# Swapping side chains on a minibinder for an Acinetobacter DUF4041 protein

The starting design is a helical minibinder of 91 residues that lies against a DUF4041 domain-containing protein from Acinetobacter.

Target sequence, possibly a single domain: MTHVFNSKADLYLSRLRHDNLGELIQSLQDDFILINHYGAAFSYARIHESFLSLRLEELKFAALVLEFKENQQEQQTQMQVHMMEG

Starting design: SNRERAERILEGFGQSLESIYRLLREVKRRVRELPEEARREAERAIRRLEEALRFLEENVEEMSESQIYRILIIIASLMALILRIVARAMA

The binder's fourth helix makes most of the contact, following the target's helical surface from F51 to Q75. Binder residues I9, F13, Y69, L72 and I73 gather around target F68, while binder residues I20, L23, M79 and A80 meet target F61.

All structures and binding effects here come from prediction, not measurement. Each design makes one swap in the reference, the best design so far, and is compared with it.

## M90L

Binder M90, at the end of helix 4, rests on target F51 and L54. Would leucine strengthen the predicted grip?

Yes, modelled binding strengthens, and M90L enters the reference. L90 touches only target F51, so added contact is not the explanation. Leucine is less flexible than methionine and may settle against the ring at less cost.

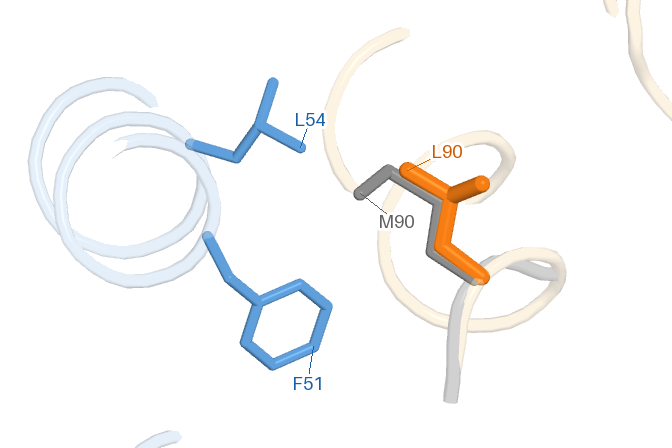
M90L beside target F51 and L54, with the old side chain gray, the new one orange and target residues blue. Dashes in these pictures mark polar contacts in a single prediction; the text goes by what most predictions agree on, which may be fewer bonds.

## V86I

One turn back, binder V86 lies against target L54. Is V86I expected to keep, gain or lose binding?

It is likely to keep it, and the reference stays as it is. Isoleucine meets the same target leucine, so its extra carbon seems to add little.

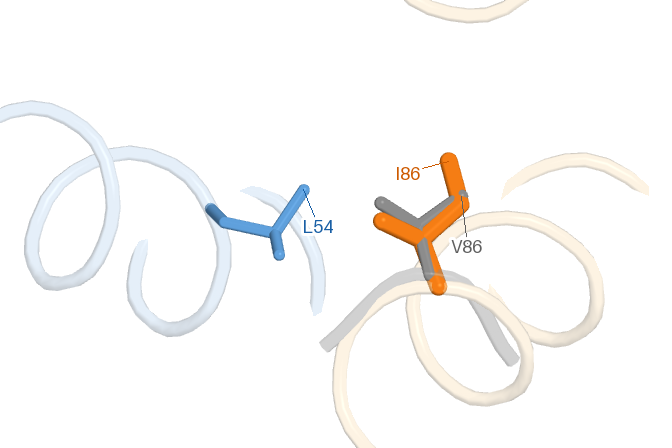
V86I with target L54.

## I73L

Binder I73, in helix 4, contacts target F68 and K69. What does I73L do to predicted binding?

It weakens it, so isoleucine stays. Leucine keeps both partners and adds target V65, but binder E65, Y69 and R84 lose their packing against target Q75, Q72 and E58, respectively. Moving the side chain's branch may shift how the whole helix sits.

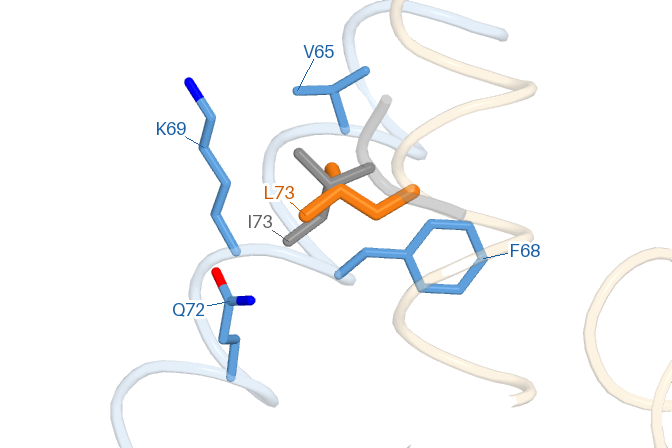
I73L with target V65, F68, K69 and Q72.

## L90F

Binder L90 leans on target F51. Is phenylalanine here favourable or unfavourable?

Unfavourable, by prediction, and leucine remains. F90 still meets target F51, but binder V86 parts from target L54, and binder A87 from target F51. The larger ring may prop this end of the helix away.

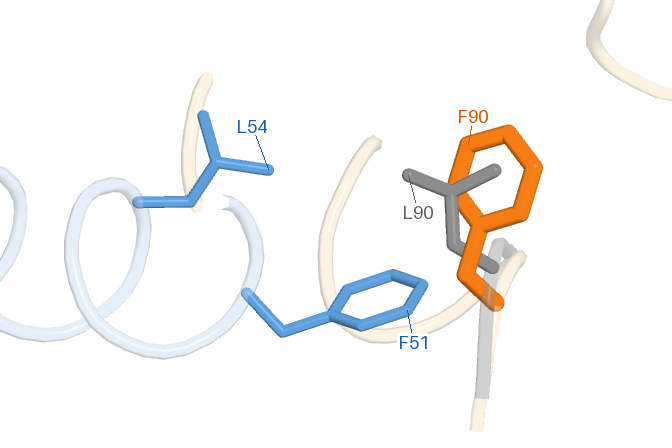
L90F with target F51 and L54.

## S77L

Binder S77, midway along helix 4, only grazes target V65. Is S77L bad news for binding?

Yes, predicted binding falls, and the swap is dropped. Leucine settles against target V65, while binder Y69 loses target Q72 and binder V86 loses target L54. In this reference, the added bulk may disturb the fit on either side.

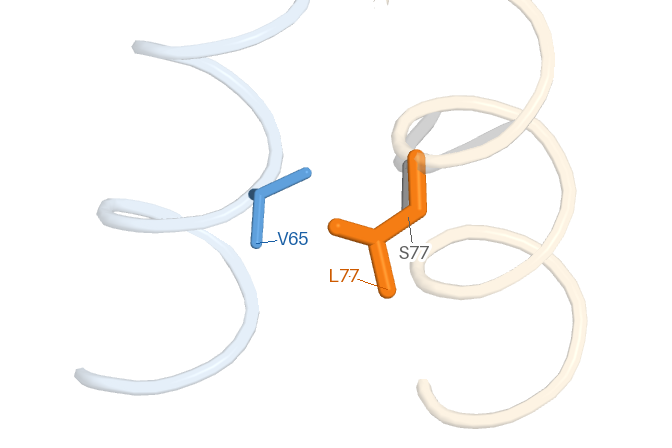
S77L with target V65.

## Y69L

Binder Y69, early in helix 4, lies across target F68, N71 and Q72. Would leucine tighten the modelled grip?

No, the predicted grip weakens, and tyrosine stays. Leucine reaches the same partners, but binder E65 no longer packs against target Q75. A smaller side chain may support this end of the interface less well.

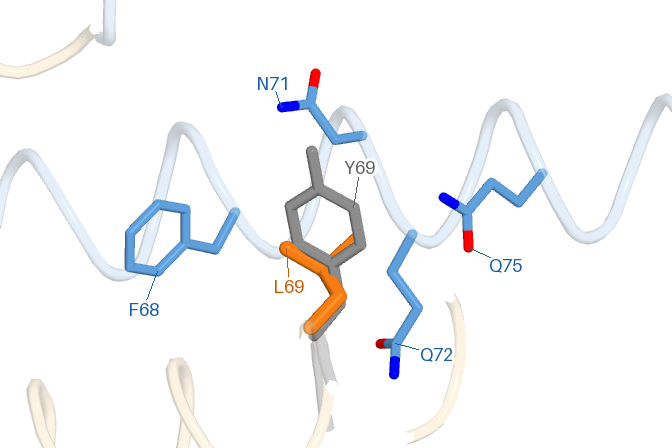
Y69L with target F68, N71, Q72 and Q75.

## A76M

Binder A76, in the middle of helix 4, touches target F68. Should we expect A76M to keep, gain or lose binding?

It is likely to lose a great deal, so alanine stays. The prediction cannot place the binder reliably, leaving no new contacts to read. Methionine probably needs more room than the helices leave here.

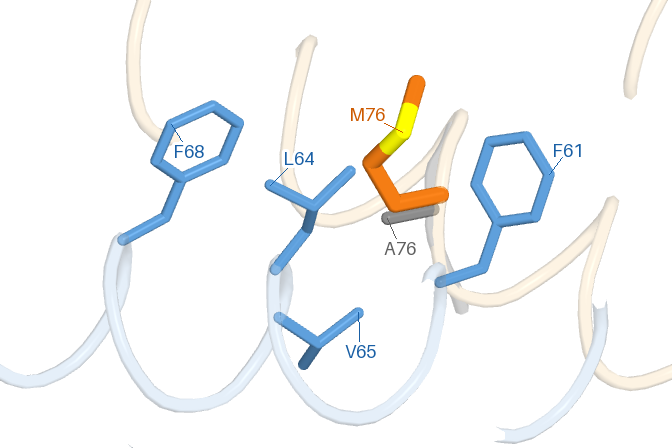
A76M with target F61, L64, V65 and F68.

## E65H

Binder E65, near the start of helix 4, rests against target Q75 and hydrogen-bonds to it. What does E65H do?

It weakens predicted binding and is not kept. Histidine makes no lasting contact with the target. Its rigid ring may fit this edge poorly, so the loss need not mean that glutamate is essential.

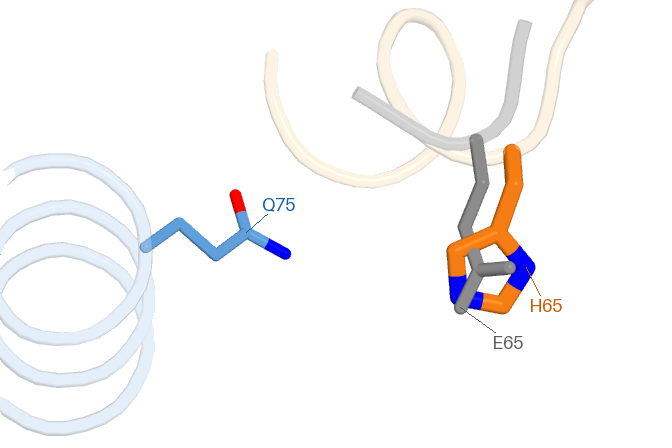
E65H with target Q75.

## L23N

Binder L23, in helix 2, sits against target E57 and F61. Is L23N favourable or unfavourable for binding?

Strongly unfavourable in the prediction, so leucine stays. Asparagine hydrogen-bonds to target E57 but gives up target F61. That polar bond is probably a poor trade for hydrophobic cover over an aromatic ring.

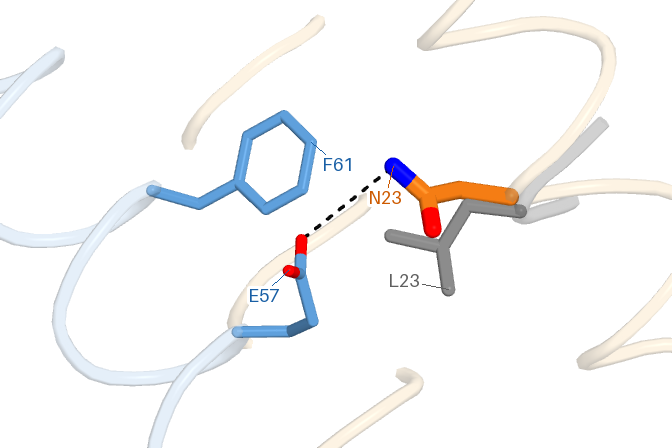
L23N with target E57 and F61.

## L72F

Binder L72, in helix 4, is among the side chains surrounding target F68. Is L72F bad news?

No, it is predicted to be neither good nor bad, and the reference is unchanged. Phenylalanine meets target F68 while binder I9 loses touch with it, suggesting that the ring merely takes over a neighbour's share of the packing.

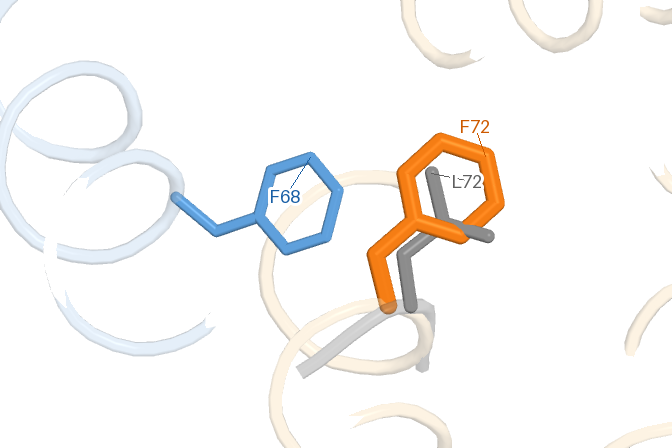
L72F with target F68.

## Y69F

Y69F removes the hydroxyl from the binder tyrosine that spans target F68, N71 and Q72. Would that strengthen the computed grip?

No, computed binding weakens, and the swap is set aside. The ring keeps its partners, but binder E65 loses its packing against target Q75, as does binder A87 against target R55. A subtle shift in how this reference sits may be responsible.

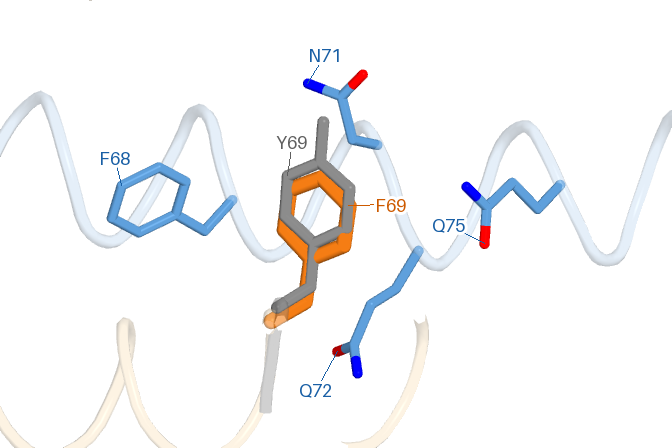
Y69F with target F68, N71, Q72 and Q75.

## R88H

Binder R88, late in helix 4, has no consistent contact with the target. Is R88H expected to keep, gain or lose binding?

It is likely to gain, and R88H joins M90L in the reference. Histidine hydrogen-bonds to target D10. The shorter, less mobile side chain may hold a donor near that carboxylate more readily than arginine does.

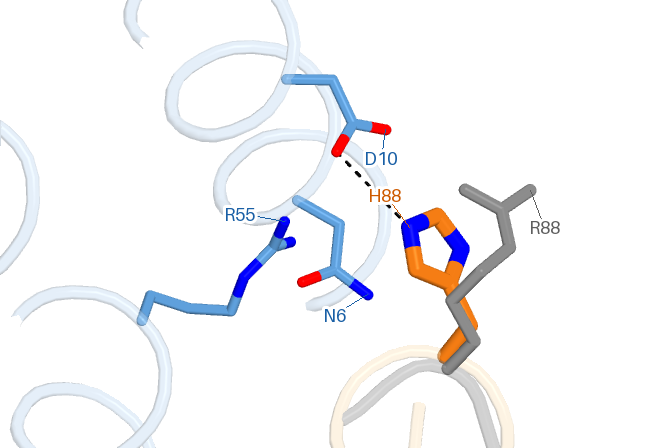
R88H with target N6, D10 and R55.

## L56K

Binder L56 lies in a loop and makes no lasting target contact. What does L56K do to binding?

It strengthens predicted binding and is carried forward. Lysine does not engage the target either, but contacts change elsewhere. Binder S66 gains a backbone hydrogen bond to target Q72 and a hydrogen bond to target Q76, and binder A87 gains a backbone hydrogen bond to target N6. Binder Q15 leaves target F61.

A charged residue may suit the loop better and let helix 4 settle differently, though the contacts do not show how.

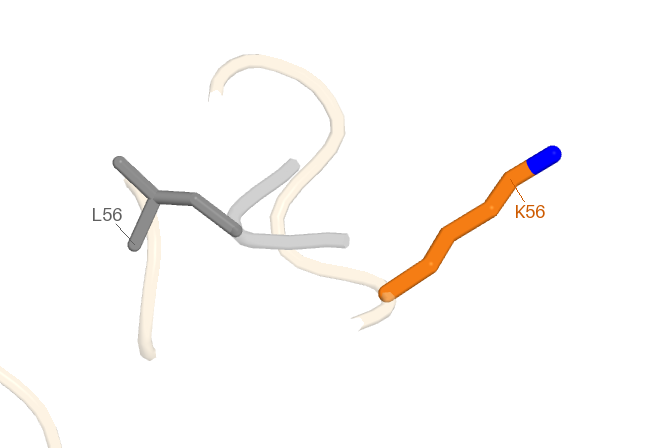
L56K with the old binder laid onto the new pose and no target residue near enough to draw.

## Y69F with R88H and L56K present

Binder Y69 now touches target Q75 as well as F68, N71 and Q72. Is Y69F favourable or unfavourable in this setting?

Neither; it looks neutral in the prediction, and tyrosine stays. Phenylalanine loses only target Q75. Since the same swap did harm earlier, the hydroxyl's value seems to depend on the rest of the binder.

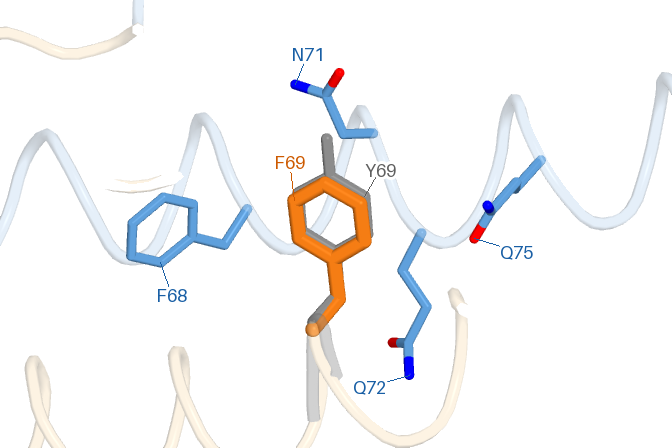
Y69F beside target F68, N71, Q72 and Q75.

## S77L with R88H and L56K present

Binder S77 still just brushes target V65. Is leucine bad news for this reference?

No, predicted binding is about the same, and serine remains. Leucine again meets target V65, while binder I73 loses target Q72. This reference seems to accommodate the bulk better, without profiting from it.

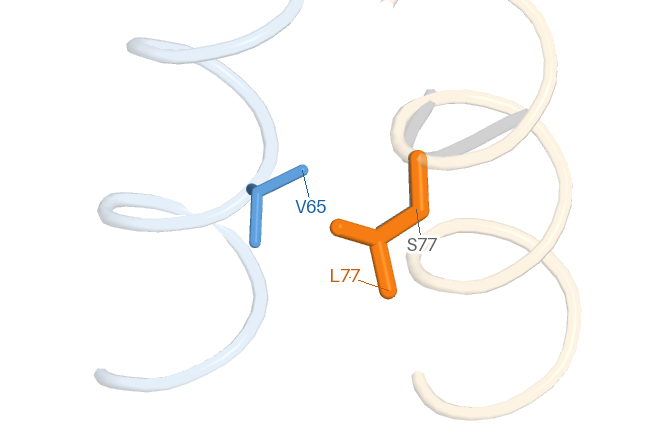
S77L beside target V65.

## E65A

Binder E65 now lies against target Q75 without a hydrogen bond. Would alanine strengthen the modelled grip?

No, predicted binding stays roughly where it was, and glutamate is retained. Alanine still touches target Q75, which suggests that neither length nor negative charge is needed here in this reference.

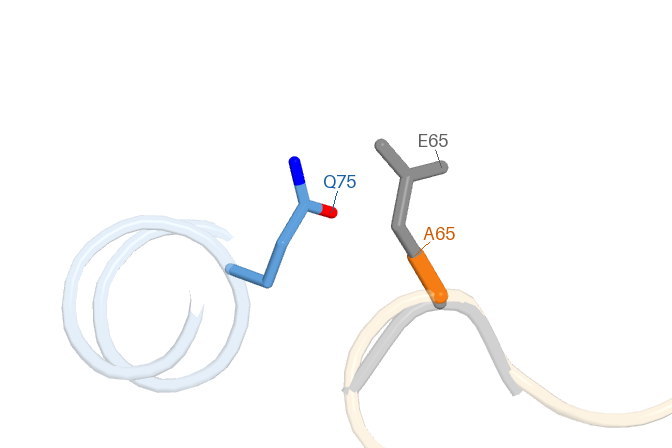
E65A with target Q75.

## Q15L

Binder Q15, in the loop after helix 1, contacts target L64. Is Q15L expected to keep, gain or lose binding?

It is likely to lose binding, so glutamine stays. Leucine reaches both target F61 and L64, but the hydrogen bond from binder S66 to target Q76 disappears. The new hydrophobic contact may draw the binder into a poorer overall position.

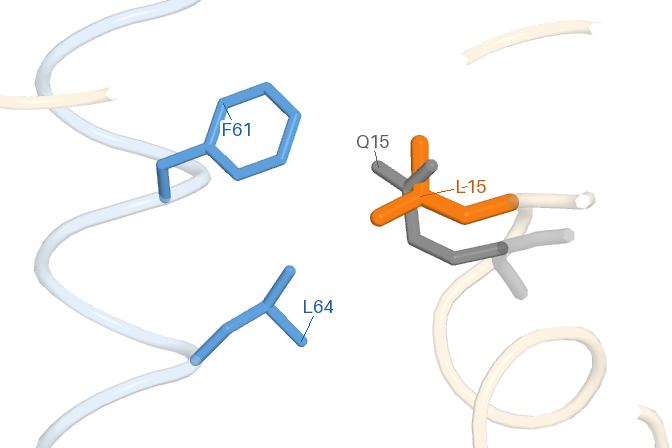
Q15L with target F61 and L64.

## M90L, R88H and L56K together

The best design carries these three swaps. It is predicted to bind far better than the start, and its interface is modelled with confidence.

Final design: SNRERAERILEGFGQSLESIYRLLREVKRRVRELPEEARREAERAIRRLEEALRFKEENVEEMSESQIYRILIIIASLMALILRIVAHALA

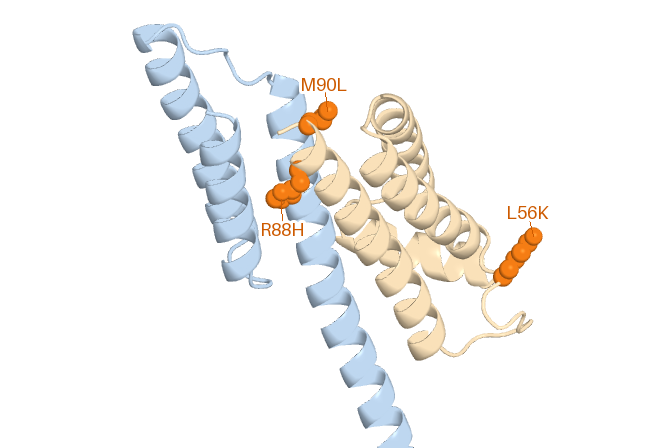
The whole final complex, with the target pale blue, the binder pale orange and side chains that differ from the start as orange spheres.

## What does this target want from a binder?

The predictions favour closely fitted hydrophobic cover over three target phenylalanines. Binder F13, Y69, L72, I73 and A76 surround target F68; binder I20, L23 and M79 cover target F61; and binder A87 and L90 meet target F51. Shape matters too: the binder fares best with a small residue at 76, isoleucine at 73 and leucine at 23 and 90, while tyrosine is the safest choice at 69.

Around that core, the predictions favour polar partners, notably binder H88 for target D10. In the final model, binder R84 also forms salt bridges with target D10 and E58, and binder S66 hydrogen-bonds to target Q72 and Q76. In the binder's loops, Q15 and K56 both do better than leucine.

The predictions argue against bulk at binder positions 76 and 90, asparagine at 23 and histidine at 65. They also give no reward for the extra hydrophobic contact that leucine makes at 15, 73 or 77, which each time comes with a loss elsewhere on the interface.